The binder covers a surface of archaeal 50S ribosomal protein L13 made of helices, loops and a short stretch of strand, where charged side chains lie among nonpolar ones. It is a minibinder of 67 residues.

Target sequence: MIIDATDTILGRMASIVAKKALQGEEVTIINAEKAVISGTRESVFMKYKFKTDVGDQIRGPFMSRMADRLVRRVIRGMLPWHSSRGRAAFRKVNVFIGNPENVTGAEKLKEASIQTLKNPRYVSMEEISKHLGGAKVR

Starting binder: DELDEKIDELVESMSEEEIKKYLEKKSFGRLILFNEFYEDQGIEKGKEVFRRFVRQDMTGEPFELPQ

Predicted complex (target, then binder):
Amino acid sequence: MIIDATDTILGRMASIVAKKALQGEEVTIINAEKAVISGTRESVFMKYKFKTDVGDQIRGPFMSRMADRLVRRVIRGMLPWHSSRGRAAFRKVNVFIGNPENVTGAEKLKEASIQTLKNPRYVSMEEISKHLGGAKVR
Amino acid sequence: DELDEKIDELVESMSEEEIKKYLEKKSFGRLILFNEFYEDQGIEKGKEVFRRFVRQDMTGEPFELPQ
């Protein structure tokens, strides 16, 4: 299954993908940098210290390159990671920034779309990267 | 049903801060999902998400995303 993460709510997508992976389905996510977290900019930034490999402040070297790793980390948190079943499921998940292999037939997850929001407030992974990196080059 | 009542009792005994600490201790992803629903639809919807994570921890069944 190939999922286009554009305008897709990160936590909701991650829970759906984790469930599919536990059922044995291989899942590929493209456009990970265009995924979103629901909430206001202030709320999202205040509630989360995005603890990727970024250093203190703008030294976070690779937020946009880390969008795929962040998405994988969120999915991993939805799996029974300390079991062989959870680790096997995690190996079925592949996450990409953009579409580097030019795959076609990517689907949108309706259940995780920004269209499901009652209050349409969200911040993209790209916006988070700009906030943390102070307009650092990707 | 009896399990669901036990989960309800546990969750209603917890403050918002205790719930967030529980989720953060488990994983960053669970905290994100809880906050996504909380931000969009309020604390009671966030608690529904939390109950489903507690149920997953107790039963080992896959997490079910609420509407």

All the structures here are computed, as are the effects judged from their interfaces, and nothing is measured. Each variant makes one or more replacements in the parent, the best binder so far. Residues being replaced always belong to the binder.

Problem: With F63I, is predicted binding to the target tightened or loosened?

Solution: Seemingly neither, so the parent stays. In a binder loop, F63 rests against target S15, whereas isoleucine only grazes target S15 and K19. The aromatic ring appears to add little here.

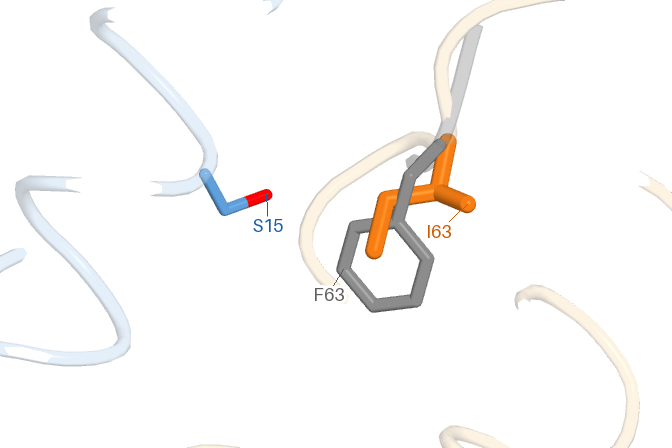
F63I beside target S15, with the old side chain in gray, the new one in orange and the target in blue. Dashes in these pictures mark polar contacts in a single prediction; the text counts only contacts that most of the models share.

Problem: Compare the L65I variant with the parent: which is predicted to bind more tightly?

Solution: The parent, which is kept. Binder L65, in the same loop, lies against target R12 and I16, but isoleucine keeps only R12. Branching closer to the backbone probably spoils the nonpolar fit with I16, and a new salt bridge from binder E39 to target R121 does not compensate.

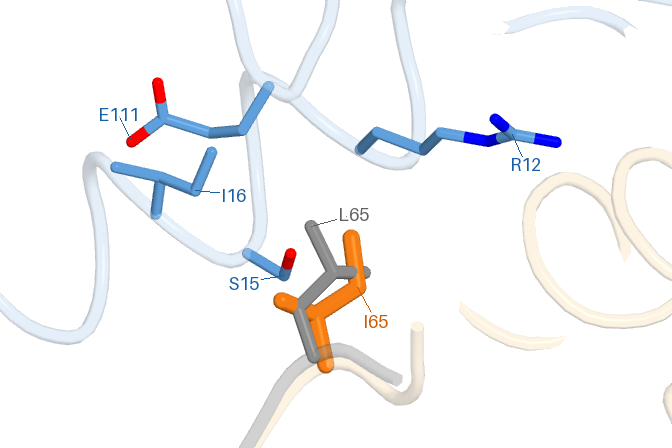
L65I with target R12, S15, I16 and E111.

Problem: Relative to the parent, would E36D be expected to raise or lower binding?

Solution: Raise it, most likely, and this variant becomes the parent. On binder helix 3, E36 touches target I9 and S38 and hydrogen-bonds to the backbone of target G11 and R12. The shorter aspartate instead forms a salt bridge with R12 and a side-chain hydrogen bond to S38. Engaging the arginine's side chain may be worth more than reaching its backbone.

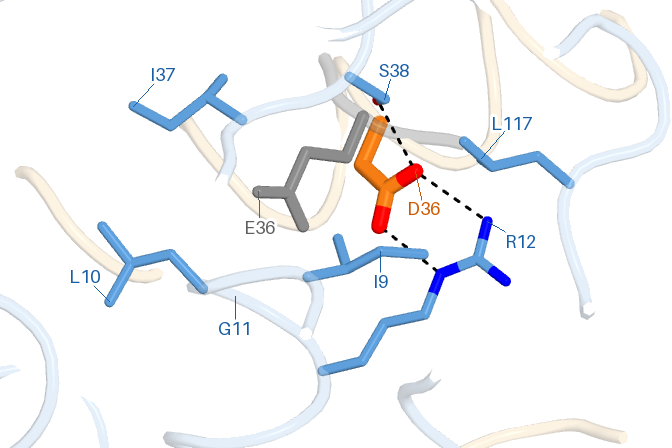
E36D with target I9, G11, R12 and S38.

Problem: In this new parent, does F63I weaken or strengthen predicted binding?

Solution: Neither; it holds steady, and the parent is retained. Isoleucine again just brushes target S15, where phenylalanine sits snugly, which suggests that close contact at this spot matters little.

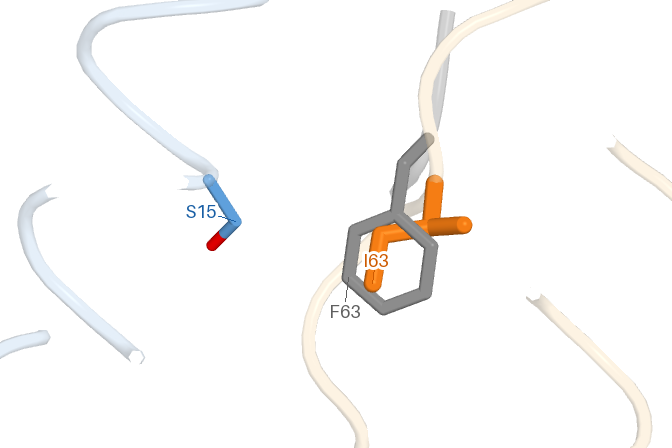
F63I next to target S15.

Problem: Would I32R+L65F be a predicted step backward for this binder?

Solution: Yes, a large one, and it is discarded. In the parent, I32 on helix 3 leans on target Y48, and L65 covers target R12 and I16. The variant cannot be placed reliably on the target, so its contacts are unknown. A charge at a nonpolar contact or a bulky ring in the loop could each be responsible.

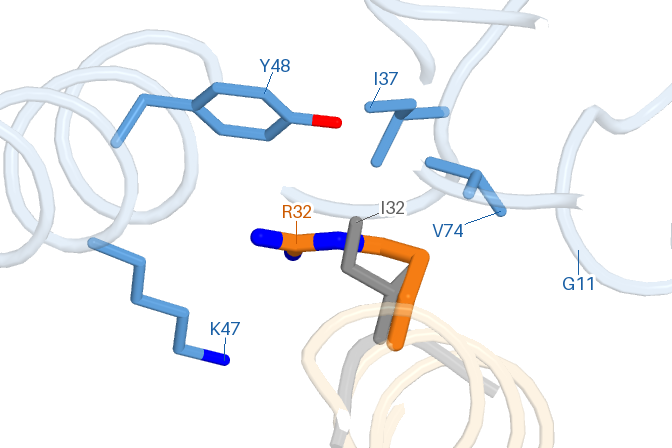
I32R with target I37, K47, Y48 and V74.

Problem: Is the F63A+E64I variant predicted to bind more tightly than the parent?

Solution: No, less tightly, so the parent stands. Neither new loop residue keeps a consistent hold on the target: binder F63's contact with target S15 goes, as does binder E64's salt bridge with target K19. Since isoleucine is tolerated at 63, the lost charge pair is a tempting explanation, but alanine is much smaller and may share the blame.

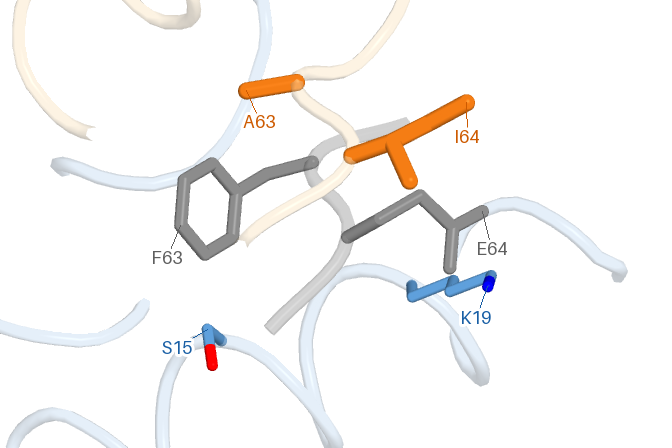
F63A+E64I with target S15 and K19.

Problem: With L33M, does modelled binding tighten or loosen?

Solution: It loosens, by the look of it, and leucine stays. On helix 3, both side chains nestle against target G11, R12 and M78, while binder E64 loses some contact with target K19. The local contacts do not explain the drop; perhaps branched leucine fills the space better than flexible methionine.

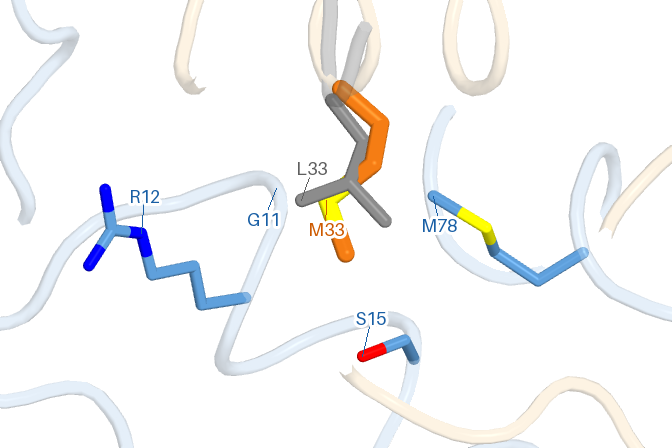
L33M with target G11, R12, S15 and M78.

Problem: Between the Q56M variant and the parent, which is expected to hold the target more tightly?

Solution: The Q56M variant, which takes over as parent. On binder helix 4, Q56 hydrogen-bonds to the backbone of target M78, whereas methionine settles against that residue. Nonpolar contact seems to suit this patch better than a polar link, which must compete with water.

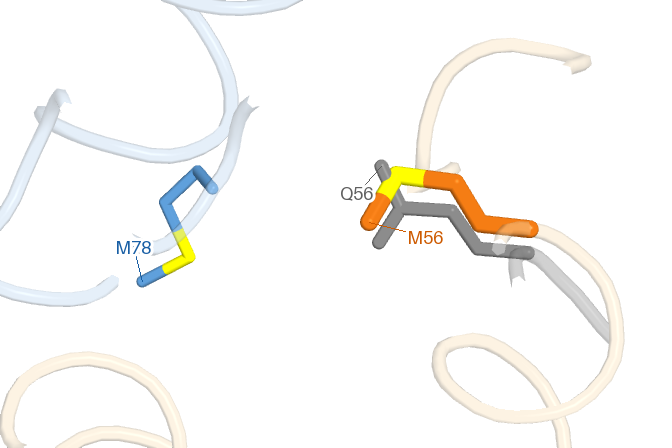
Q56M beside target M78.

Problem: Would D36E be expected to raise or lower binding relative to the parent?

Solution: Lower it, most likely, so aspartate remains. Glutamate returns to target I9 and the backbone of target G11 and R12, giving up the salt bridge with R12. Binder K20 also comes near the like-charged target K47. The reversal supports the idea that position 36 does better engaging the side chain of R12.

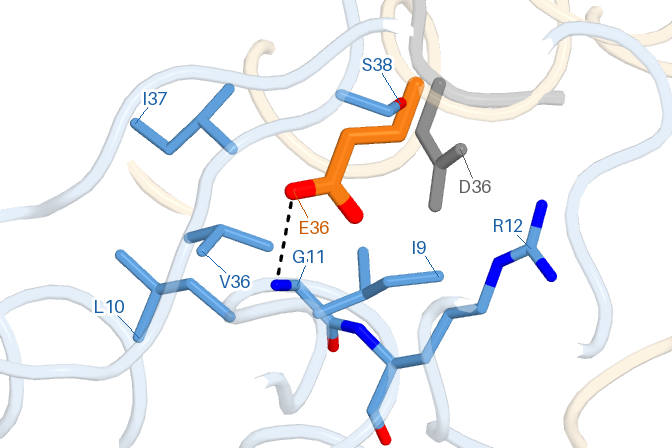
D36E with target I9, G11, R12 and S38.

Problem: Does D40L weaken or strengthen binding in the model?

Solution: Neither; it is steady, and the parent is unchanged. On helix 3, D40 forms a salt bridge with target R12, touches target L117 and K118, and hydrogen-bonds to the backbone of target K118 and N119. Leucine merely rests on N119, and binder D36 loses its bond to target S38. The contacts do not explain why so much can go at no apparent cost.

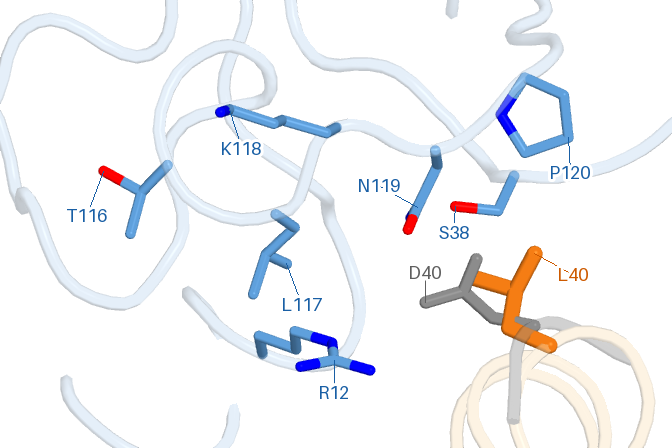
D40L with target R12, L117, K118 and N119.

Problem: Is I32T+F63W expected to be a step backward?

Solution: Yes, predicted binding worsens greatly, and the variant is dropped. Binder I32 fits against target I37 and Y48, but the smaller, polar threonine only skims target G11 and Y48. Tryptophan at 63 keeps the contact with target S15. Lost nonpolar packing at 32 is the likelier cause, though the pairing leaves that unproven.

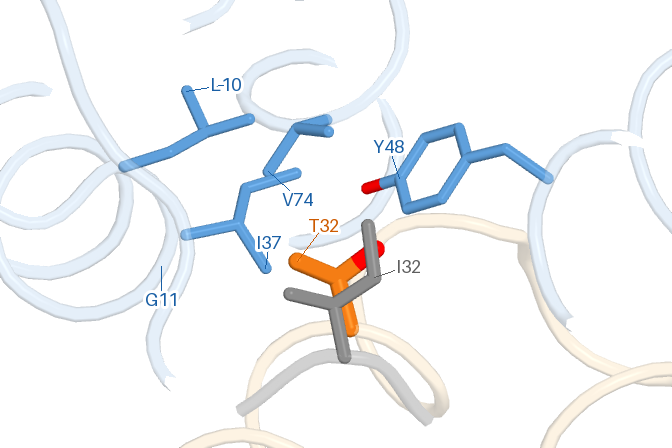
I32T with target G11, I37, Y48 and V74.

Problem: Does the L33T variant bind more tightly than the parent, as modelled?

Solution: No, less tightly, and it is set aside. Threonine still meets target G11 and M78 but no longer reaches target R12, and binder S27 slips off target G77. With methionine also falling short, this site appears to favor leucine's shape as well as its nonpolar character.

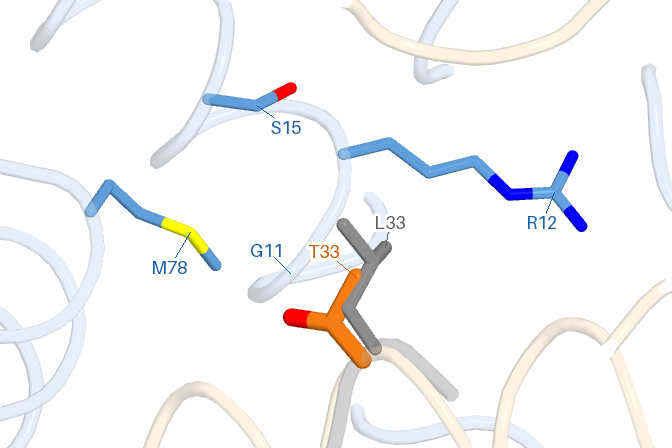
L33T with target G11, R12, S15 and M78.

Problem: With D36Q, is the predicted grip on the target tightened or loosened?

Solution: Seemingly neither, so D36 is kept. Glutamine trades the salt bridge for a hydrogen bond to target R12, and the bond to target S38 for contact with target I9 and L117. Binder D40 also loses its salt bridge with R12. Glutamine is as long as glutamate, so length alone cannot explain this position; bonding to the arginine's side chain, with or without a charge, fits better.

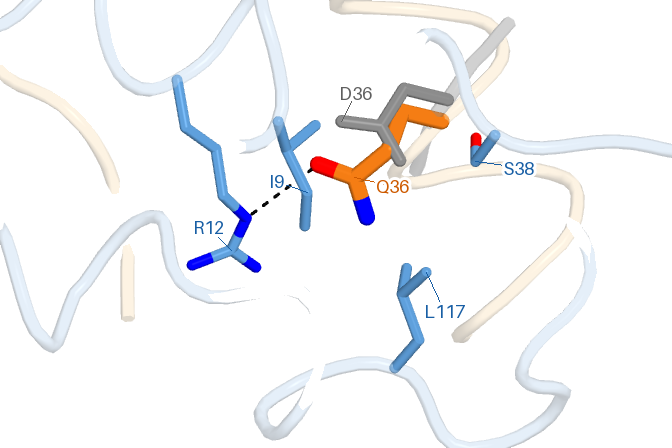
D36Q with target I9, R12, S38 and L117.

Problem: Set D40N+F53Q against the parent: which has the tighter predicted binding?

Solution: The parent does, and it carries on. Asparagine at 40 exchanges its links to target R12 and the L117 to N119 loop for a hydrogen bond to target S38. On binder helix 4, glutamine lets go of target M78, which F53 covers. Because D40L sheds similar links harmlessly, suspicion falls on position 53, although neither replacement is tested alone.

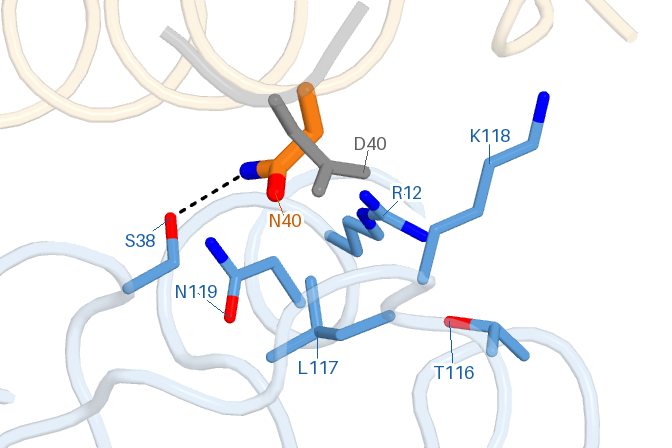
D40N with target R12, S38, L117, K118 and N119.

Problem: Relative to the parent, should E39Q+F53L raise or lower predicted binding?

Solution: Neither; it likely leaves binding unchanged, and it is not adopted. On helix 3, position 39 swaps a salt bridge with target K47 for a hydrogen bond to target S38. Leucine at 53 preserves the contact with target M78, which binder F63 now also touches. A nonpolar side chain may be enough at 53, unless the two replacements offset each other.

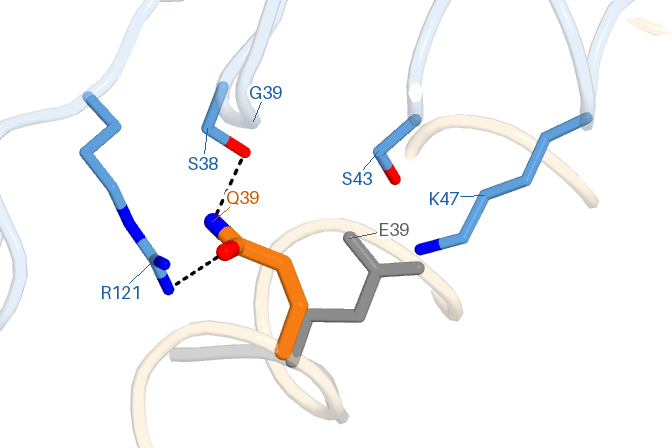
E39Q with target S38, G39, S43, K47 and R121.

Problem: Does E24Q+D36N weaken or strengthen computed binding?

Solution: Neither; it stays level, and so the parent remains. On binder helix 2, glutamine at 24 gives up a salt bridge with target K51. Asparagine at 36 hydrogen-bonds to target R12 and S38, the same partners that aspartate has. This again suggests that a neutral amide can serve beside R12.

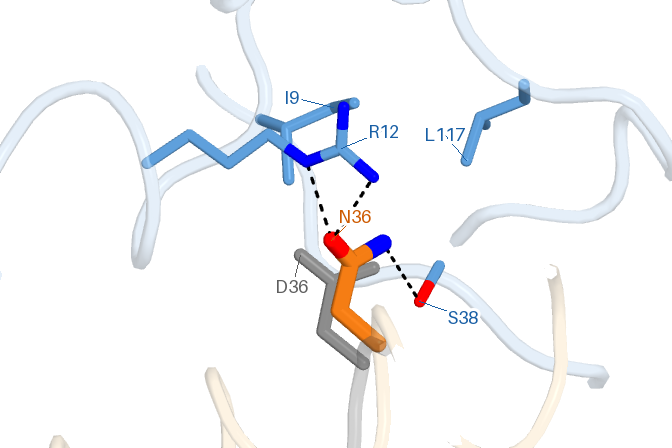
D36N with target I9, R12, S38 and L117.

Problem: Would L33Q+D40L set this binder back in the predictions?

Solution: Yes, by a long way, and it is rejected. No dependable bound arrangement emerges, so the new contacts cannot be read. D40L alone is neutral, which points to L33Q or to the combination. A polar amide plausibly sits poorly in leucine's place against target G11, R12 and M78.

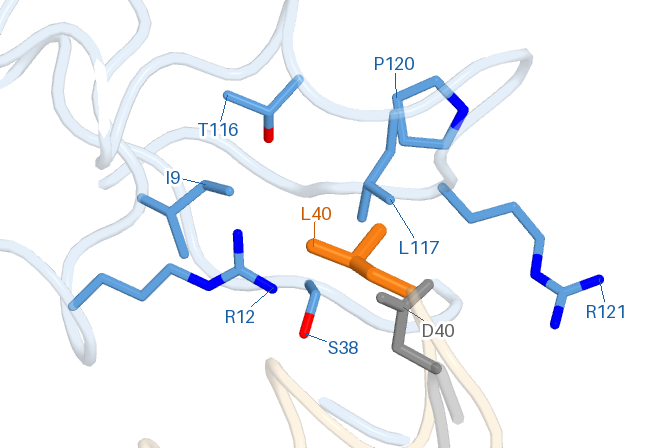
D40L with target R12, S38, T116 and L117.

Problem: Is the E24K+L33M variant expected to bind more tightly than the parent does?

Solution: No, less tightly, so neither replacement is kept. Lysine at 24 cannot form the salt bridge with target K51, while methionine at 33 retains target G11, R12 and M78. L33M is already unfavorable alone, so the charge reversal need not be at fault.

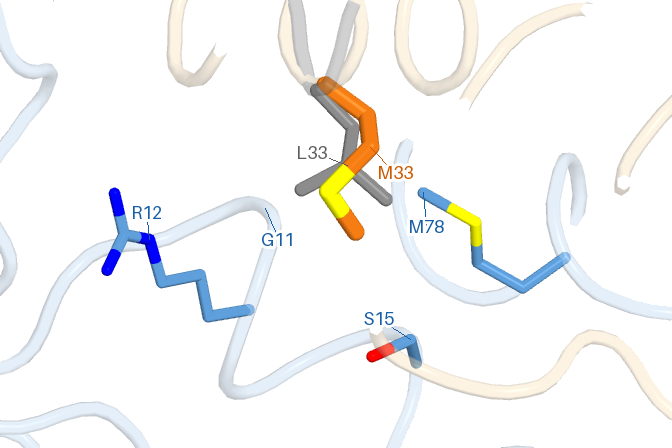
L33M among target G11, R12, S15 and M78.

Problem: With F28I+D40E, is modelled binding tightened or loosened?

Solution: Tightened, by the look of it, and both replacements are carried forward. On helix 3, F28 touches target Y48, M63 and L70, whereas isoleucine lies against target Y48 and F50. Glutamate at 40 loses the salt bridge with target R12 but keeps contact with target L117 and K118 and hydrogen bonds to the backbone of K118 and N119. A better fit against the aromatic rings or a longer reach to the loop could explain the gain, and the two cannot be separated.

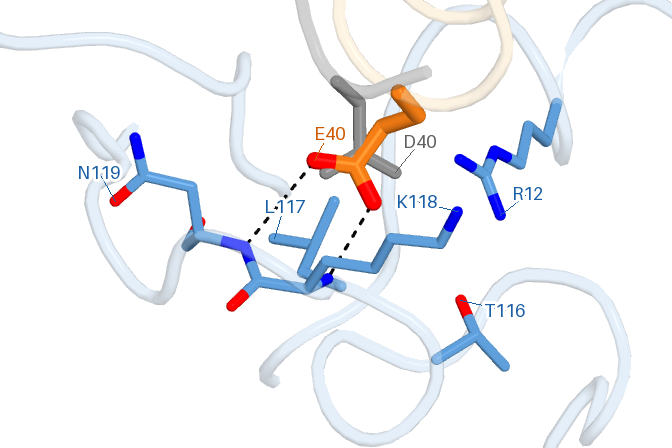
D40E with target R12, T116, L117, K118 and N119.

This variant is the best overall. It carries F28I+E36D+D40E+Q56M, its interface is modelled with confidence, and it is predicted to bind far better than the starting design.

Final binder: DELDEKIDELVESMSEEEIKKYLEKKSIGRLILFNDFYEEQGIEKGKEVFRRFVRMDMTGEPFELPQ

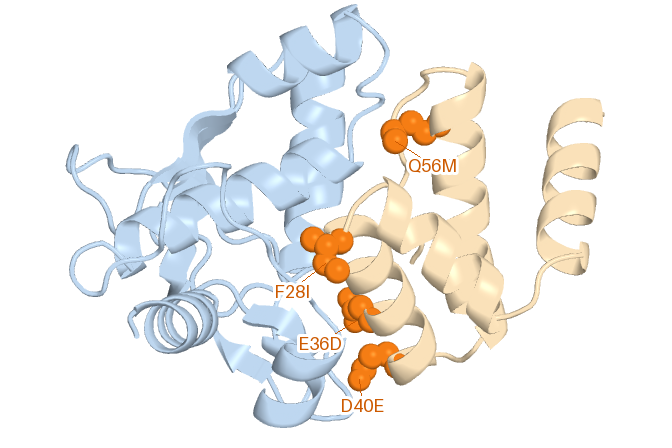
The whole final complex, with the target in pale blue, the binder in pale orange and the side chains that differ from the start as orange spheres.

For this target, the predictions favor nonpolar side chains on two patches, with polar links alongside. Binder I28 and I32 cover target Y48 and F50, and I32 also meets target I37. Around target M78, they favor leucine at binder position 33, methionine at 56, and phenylalanine or perhaps leucine at 53. Leucine at 65 is preferred for reaching target I16.

At binder position 36, the predictions favor a side chain that bonds to that of target R12: aspartate, with glutamine and probably asparagine comparable. Glutamate at 40 holds the backbone of target K118 and N119, though its separate benefit is unknown and leucine is tolerated there. Binder E64, paired with target K19, seems worth keeping, while positions 24, 39 and 63 look more forgiving.

The predictions disfavor glutamate at 36, methionine or threonine at 33, and isoleucine at 65. Polar or charged side chains at 32 and glutamine at 33 or 53 also look best avoided, although that evidence comes from paired replacements.